Side-chain substitutions in a minibinder against a bacterial specificity protein

A largely helical surface that mixes aromatic and aliphatic side chains with charges of both signs poses a double problem: a binder must cover the nonpolar groups while leaving the charged ones either paired or in water. Here that surface belongs to a bacterial type I restriction-modification DNA specificity domain-containing protein, and the minibinder has 69 residues. All structures are modeled, so every effect on binding should be read as a prediction.

Target sequence: MAFETLYSKAGEGGTPTTSNTEFYDNGSIPFIKIDDLSNKYLSANKDYITELGLKKSSAWLIPTHSIIYSNGATIGAISINKYPVCTKQGILGIVPNTNIDVEFLYYFMQSSYFQKEVERVVTEGTMKTAYLKDINHIKCPIPDLDRQKEISHLLSVLSLKEDVERQLLQKYQIQKQYLLRKMFI

Starting binder: DNMTIFEIVQQLAKIAVEKARENGIGSADEIEALVESFMEGLNEEVGLSDDEYFYQFMIAEYLVKKGLQ

Predicted complex (target, then binder):
């Protein structure tokens, strides 16, 4: 399936004119930048824009459970939103179709296959960019929705288990070092 | 008694993480090569379809990357 068949809407965001405080002051609309794309799900947001900022710019409100993907500068940074957000330019919102599990798409877009296909369409300029029009042609081996959910569920459970086991190991190692020092051996 | 393909991939990814740590492996290309090595071996034993090989490869890569974080 071509990448363009996986979504109902996709596009870059936009930055409201930064010198106009009416676009920012007391804003309630989350405004996503590259540094916000470090976790699977977007965390509490640092930046906001106003309804006026949204209306007077090329920003658009990306609905809940969409892919937020950096296609410029740091190409490949990716998260899922749990509430409607806007993004700056160079960050794509991708609203998946109903036959596409957003968590599966999140994992698929991190595969070496997808990353290499994106690299093939990077345009050199003042900033490296993978334009959506070119990404749209990437052939995506997508299974049926039940298989997508099975894979994404397994990956999510195992990722959480790995995090917990690492945290427990770290706590054990700290405790062990403390006890050895107290034993004066 | 009988492990699923996914359970086998999970165990191979754990072993790969240990080997990667021992050898200082962490780049995307190195992880892909490591995963390719054990996935080719698994496929010789089991005979996965092209689609299932792709999905298990994707799973293996993610698990190795996650384990090295």
């Amino acid at each position: 399936m071509a990448f363009e068949t996986l979504y109902s809407k996709a596009g870059e965001g936009g930055t409201p004119t930064t010198s106009n405080t009416e676009f920012y002051d007391n804003g309630s609309i989350p405004f996503i930048k590259i540094d916000d794309l470090s976790n699977k799900y977007l965390s509490a947001n640092k930046d906001y824009i106003t309804e006026l900022g949204l209306k007077k710019s090329s920003a658009w409100l990306i609905p809940t459970h969409s892919i937020i993907y950096s296609n410029g500068a740091t190409i490949g940074a990716i998260s899922i939103n749990k509430y409607p957000v806007c993004t700056k330019q160079g960050i794509l919102g991708i609203v998946p179709n109903t036959n596409i599990d957003v968590e599966f798409l999140y994992y698929f877009m991190q595969s070496s296959y997808f990353q290499k296909e994106v690299e093939r369409v990077v345009t050199e300029g003042t900033m490296k960019t993978a334009y959506l029009k070119d990404i749209n042609h990437i052939k995506c081996p997508i299974p049926d929705l039940d298989r997508q959910k099975e894979i994404s569920h397994l990956l999510s459970v195992l990722s959480l288990k790995e995090d917990v086991e690492r945290q427990l190991l770290q706590k054990y190692q700290i405790q062990k070092q403390y006890l050895l020092r107290k034993m004066f051996i | 008694d009988n492990m699923t393909i996914f359970e086998i991939v999970q165990q191979l990814a754990k072993i790969a993480v240990e080997k990667a740590r021992e050898n200082g492996i962490g780049s995307a290309d190195e992880i892909e090569a490591l995963v390719e090595s054990f996935m080719e071996g698994l496929n010789e034993e089991v005979g996965l379809s092209d689609d299932e090989y792709f999905y298990q490869f994707m799973i293996a890569e993610y698990l190795v990357k996650k384990g090295l974080q």

Substitutions are all in the binder, and every residue cited with a number above 100 is the target's. Each mutant is made from and compared with the baseline, the best design up to that point.

(1) This mutant changes F to H at position 6 and Y to Q at position 62. F6, in helix 1, rests on target L154 and L158, and Y62, in helix 3, on Y107 and L155. The binder is likely far looser than the baseline. No reliable complex emerges, but replacing nonpolar rings with more polar groups plausibly weakens the packing.

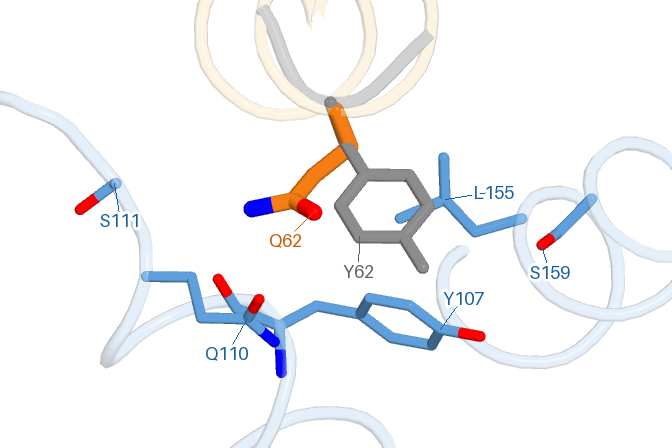
Y to Q at position 62, overlaid on the baseline pose near Y107 and L155, with the old side chain gray, the new one orange and target residues blue. Each close-up shows one of several predicted models, with close polar atoms joined by dashes; the text counts only contacts that most of the models share.

(2) The substitutions are F to Y at position 6 and E to R at position 52. F6 lies against the target leucines, while E52, in helix 3, forms a salt bridge with R147. Introducing the pair is predicted to lower binding sharply. The binder cannot be placed with confidence. Repulsion between R52 and R147 is a possible cause, though the added hydroxyl may also matter.

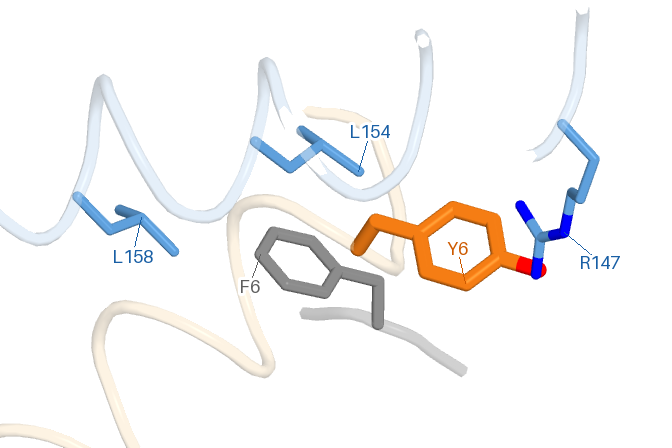
F to Y at position 6, overlaid on the baseline pose near target R147, L154 and L158.

(3) E becomes Y at position 32 and K becomes T at position 66. E32, in helix 2, touches target S112 and pairs with K116. K66, in helix 3, hydrogen-bonds to S159, lies along E162 and pairs with D163. With both included, the binder is expected to underperform the baseline badly. Its placement is uncertain, perhaps because neither neutral replacement can keep its salt bridge.

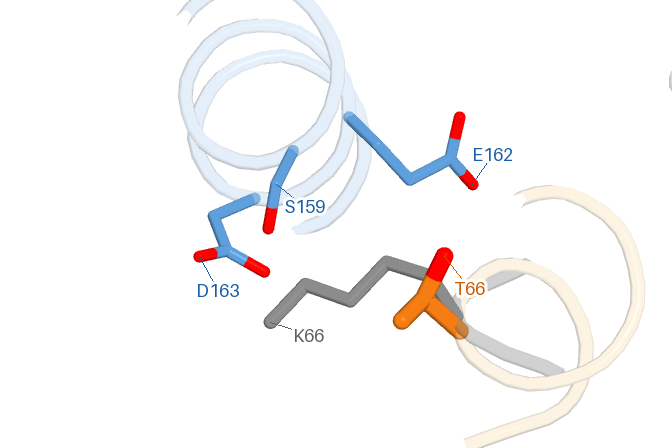
K to T at position 66, overlaid on the baseline pose near target S159, E162 and D163.

(4) Helix 3 takes E to R at position 61 and Y to F at position 62. E61 hydrogen-bonds to target S112, including its backbone, and Y62 packs against Y107 and L155. The predicted outcome is a much looser binder, with no dependable pose. Phenylalanine keeps the ring, so the arginine, a poor hydrogen-bond acceptor, is the likelier cause, but the two are not separated.

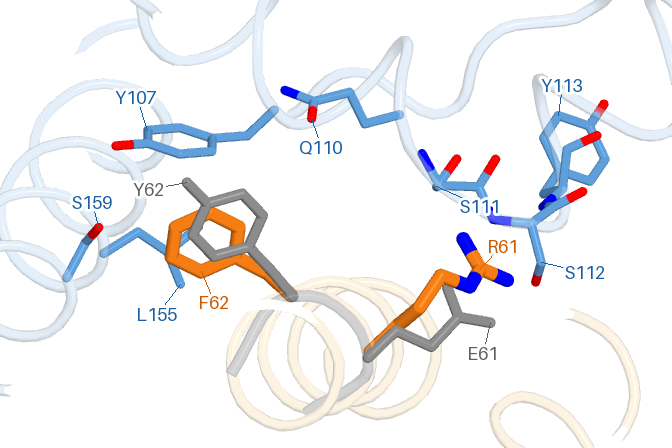
E to R at position 61 and Y to F at position 62, overlaid on the baseline pose near target Y107, S112 and L155.

(5) This mutant changes F to D at position 6 and G to A at position 67. F6 covers target L154 and L158, whereas G67, late in helix 3, only grazes E162. Introducing them is predicted to raise binding, and both enter the baseline. D6 forms a salt bridge with R147 while still touching L154, and I59 now reaches L154 too. A67 only brushes E162 and R166. The gain may come from the new charge pair, from alanine's greater helix propensity, or from both.

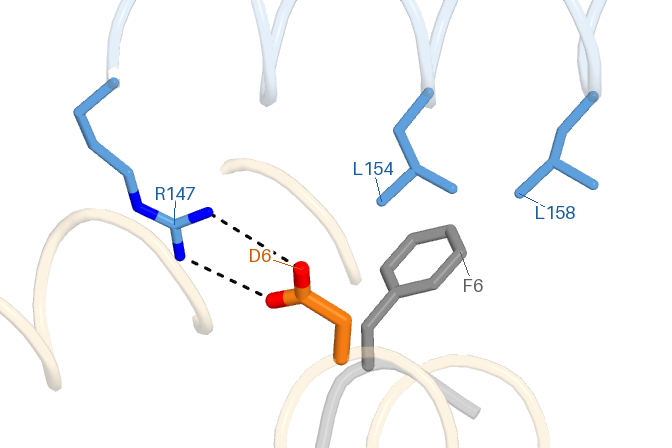
F to D at position 6, with target R147, L154 and L158.

(6) The substitutions are Y to S at position 55 and I to V at position 59, both in helix 3. Y55 lies on target P141, P143 and I151, and I59 on I151, L154 and L155. The mutant is expected to fall far short of the baseline. S55 scarcely reaches P143 and I151, V59 keeps only L155, and D6 loses L154. The smaller side chains probably leave this nonpolar patch underfilled.

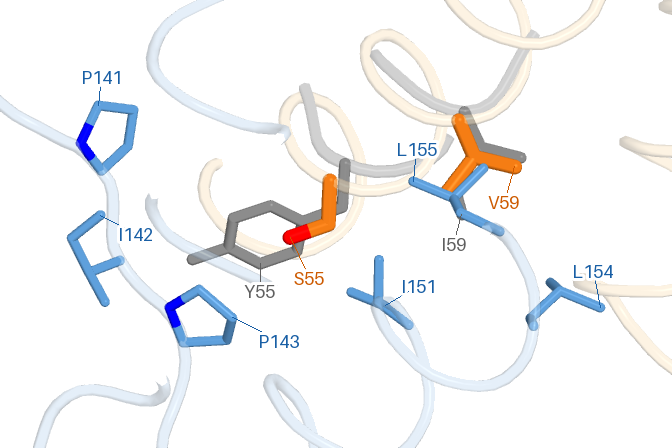
Y to S at position 55 and I to V at position 59, with target P141, P143, I151, L154 and L155.

(7) K becomes Y at position 19 and Q becomes E at position 56. K19, in helix 1, has no persistent target contact, and Q56, in helix 3, just reaches R147. The binder is likely tighter than the baseline, and both substitutions are carried forward. Y19 also lacks a steady contact, but E56 forms a salt bridge with R147 as the one from E52 disappears. D6 now sits near the like-charged E150. Position 56 may present an acid to R147 better than position 52, although an indirect effect of Y19 remains possible.

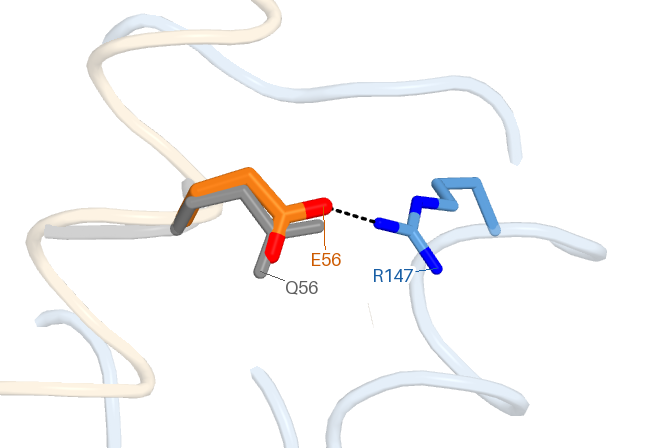
Q to E at position 56, with target R147.

(8) Helix 3 takes D to E at position 51 and Y to N at position 55. D51 grazes target P141, while Y55 covers P141, P143 and I151. Introducing these is predicted to lower binding greatly. E51 touches P143, and N55 keeps P143 and I151 but not P141. The binder shifts, and K66 loses its contacts with S159 and E162. As with serine, a small polar group seems a poor replacement for the ring.

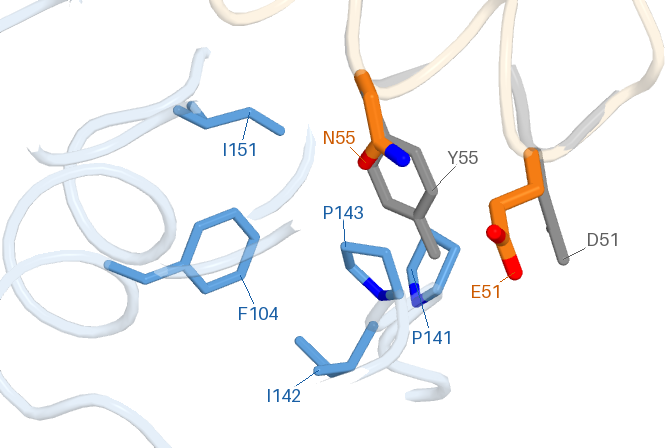
D to E at position 51 and Y to N at position 55, with the old binder overlaid on the new pose near target P141, P143 and I151.

(9) This mutant changes D to M at position 6 and E to D at position 61. D6 pairs with target R147, touches L154 and lies near E150, while E61 bonds to S112 and its backbone. With both included, the binder is expected to underperform the baseline. M6 packs on E150 and L154, removing the like-charge contact but also the salt bridge. The shorter D61 keeps a hydrogen bond to S112 but misses its backbone. New contacts from M58 to S111 and from K65 to S112 apparently do not compensate.

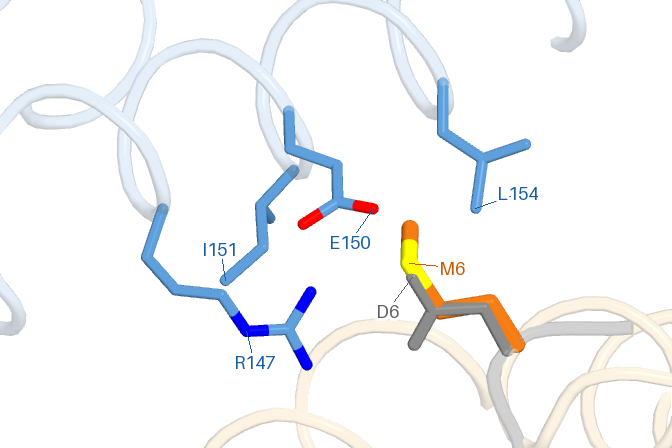
D to M at position 6, with target R147, E150 and L154.

(10) The substitutions are Q to A at position 10 and I to E at position 15, both in helix 1. Q10 rests on target L154 and L158, and I15 has no lasting target contact. The predicted outcome is a tighter binder, which becomes the baseline. A10 only skims L158, E15 makes no steady contact, and K66 loses its hydrogen bond to S159. These contacts do not explain the gain, though removing a polar amide from beside the leucines could help.

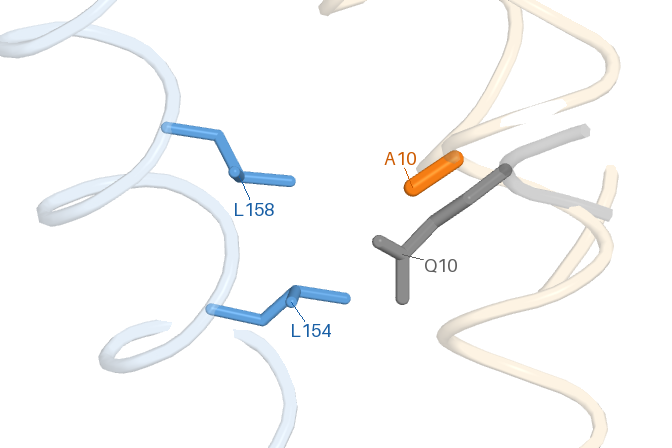
Q to A at position 10, with target L154 and L158.

(11) E becomes H at position 61 and A becomes H at position 67. E61 hydrogen-bonds to target S112, and A67 lightly touches E162 and R166. Introducing the histidines is predicted to lower binding. H61 touches S112 without bonding to it, while H67 bonds to the L158 backbone and packs on E162. Y55 gains a bond to the P141 backbone, M58 reaches S111, and K14 leaves the like-charged K161, but E32 stops packing on S112 and K66 on E162. The weakened hold on S112 may outweigh the gains.

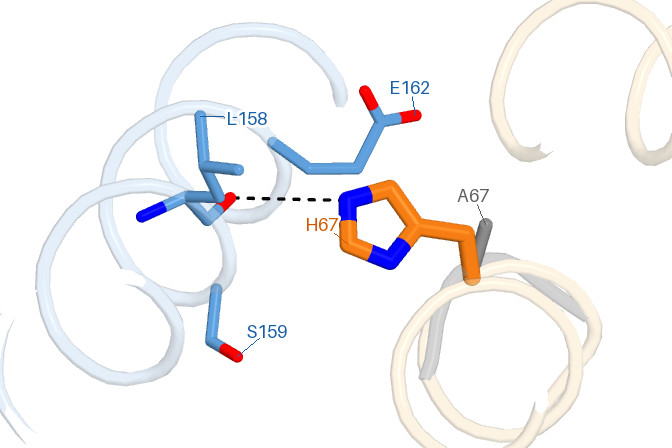
A to H at position 67, with target L158, S159 and E162.

(12) Helix 3 takes E to F at position 56 and E to Q at position 61. These glutamates engage target R147 and S112, respectively. Without them, the binder is expected to fall far behind the baseline. No trustworthy pose results. Phenylalanine cannot form the salt bridge and glutamine accepts hydrogen bonds less strongly than glutamate, so either could contribute.

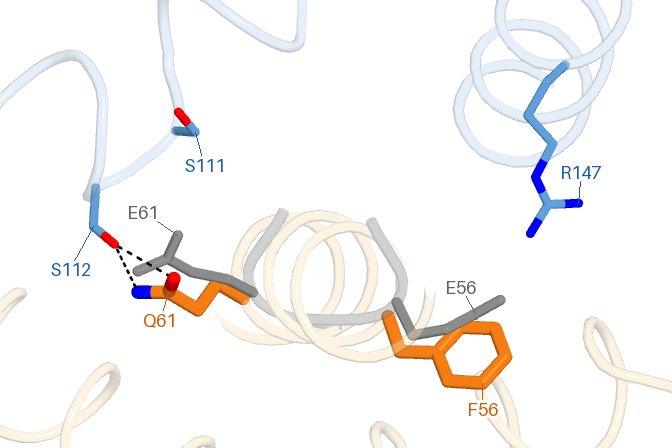
E to F at position 56 and E to Q at position 61, with target R147, S111 and S112.

(13) This mutant changes R to M at position 21 and F to R at position 54. R21, in helix 1, grazes target E162, and F54, in helix 3, nestles against F108, Y113 and P141. The binder is likely far looser than the baseline. M21 has no steady contact, R54 retains only P141, and K66 loses E162. Y55 gains the P141 backbone bond and M58 touches S111, but these probably cannot offset trading aromatic packing for a charge.

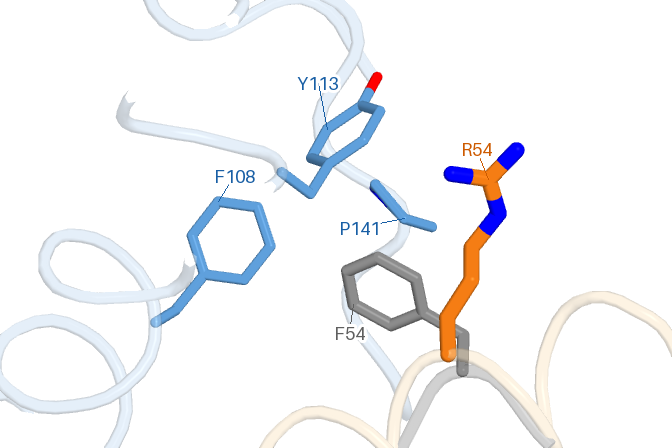
F to R at position 54, with target F108, Y113 and P141.

(14) The substitutions are N to D at position 43 and E to N at position 56. N43, in helix 2, makes no regular target contact, while E56 pairs with R147. Introducing them is predicted to lower binding. D43 likewise has no steady partner, N56 hardly reaches R147, and M58 gains S111. The lost salt bridge is the simplest explanation and agrees with mutant 7.

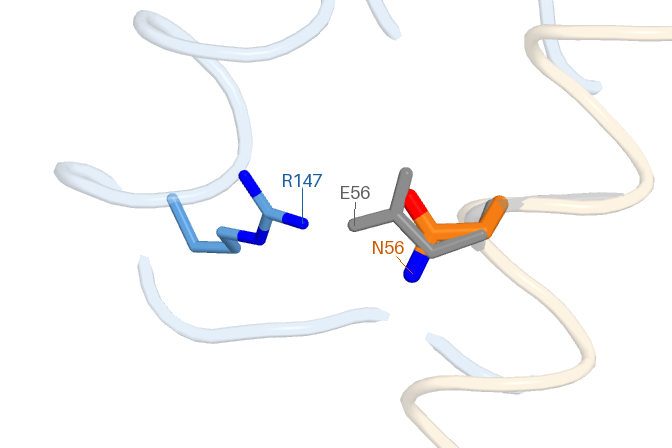
E to N at position 56, with target R147.

(15) M becomes L at position 58 and I becomes Q at position 59. In helix 3, M58 lies on target F104 and F108, and I59 on I151, L154 and L155. With both included, the binder is expected to underperform the baseline by a wide margin. The complex is not modeled reliably. A polar amide may suit the aliphatic patch poorly, and branched leucine may not fit where flexible methionine does.

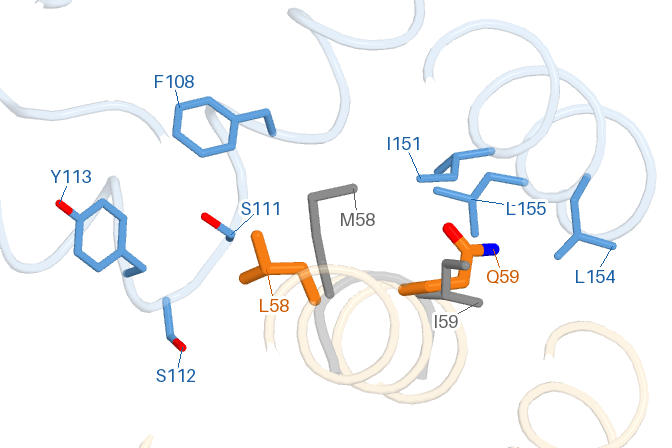
M to L at position 58 and I to Q at position 59, overlaid on the baseline pose near target F108, I151, L154 and L155.

(16) Helix 3 takes M to F at position 58 and K to R at position 66. M58 touches target F104 and F108, while K66 lies along S159 and E162 and pairs with D163. The predicted outcome is a much looser binder. F58 keeps both phenylalanines and adds Y107, S111 and I151, while R66 keeps S159 and D163 but loses E162. The wider contact does not explain the loss, although a rigid ring could crowd the site.

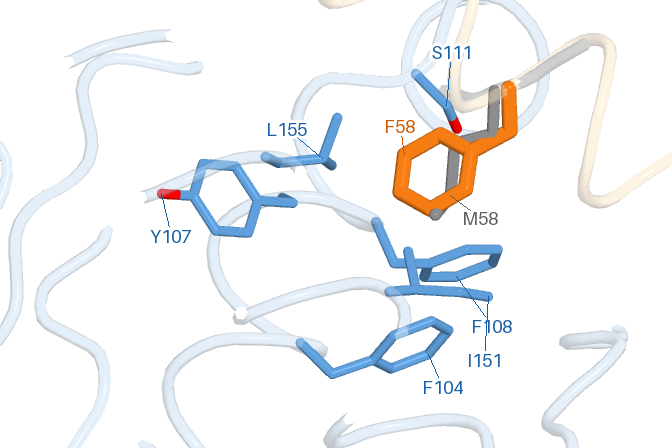
M to F at position 58, with target F104, Y107, F108, S111 and I151.

(17) This mutant changes F to L at position 54 and L to M at position 63. F54 meets target F108, Y113 and P141, and L63, also in helix 3, meets L155 and L158. Introducing the pair is predicted to lower binding. L54 loses F108 and M63 loses L155, although Y55 bonds to the P141 backbone and M58 touches S111. Both replacements are nonpolar, which suggests that shape matters as well as hydrophobicity.

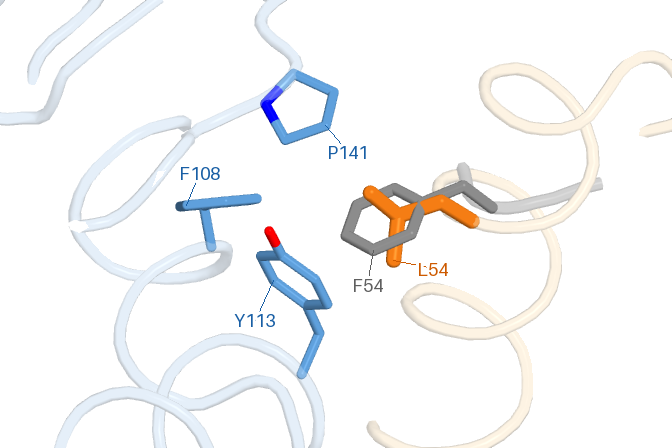
F to L at position 54, with target F108, Y113 and P141.

The best design is mutant 10, which combines D6, A10, E15, Y19, E56 and A67. Its interface is modeled with confidence, and it is predicted to bind far better than the starting design.

Final binder: DNMTIDEIVAQLAKEAVEYARENGIGSADEIEALVESFMEGLNEEVGLSDDEYFYEFMIAEYLVKKALQ

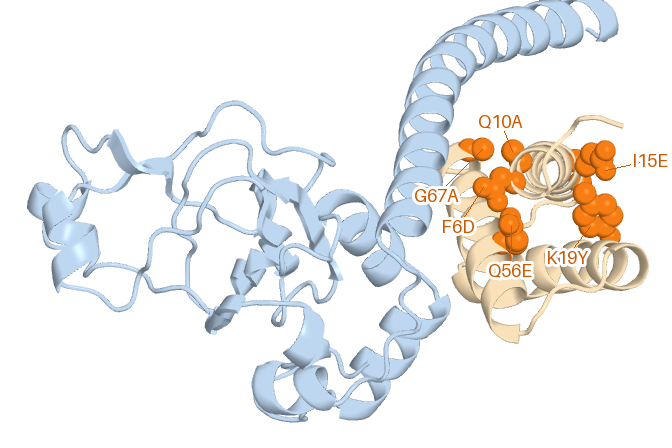
The final complex, with the target pale blue, the binder pale orange and side chains that differ from the start as orange spheres.

The predictions favor a binder whose helix 3 carries a closely fitted nonpolar face. Aromatic F54 meets target F108, Y113 and P141, Y55 covers P141, P143 and I151, and Y62 lies on Y107 and L155. Flexible M58 sits against F104 and F108, while branched I59 and L63 cover the patch from I151 to L158.

Around this core, the predictions favor acids at binder positions 6 and 56 for target R147, glutamate at 61 for S112, glutamate at 32 for S112 and K116, and lysine at 66 for D163. K65 adds a hydrogen bond to the Q110 backbone, and alanine is accommodated at 10 and 67. The changes to avoid are shrinking the core residues or making them polar, adding bulk at 58, replacing E61, and neutralizing or reversing paired charges. Because every mutant carries two substitutions, each preference for a single position remains an inference.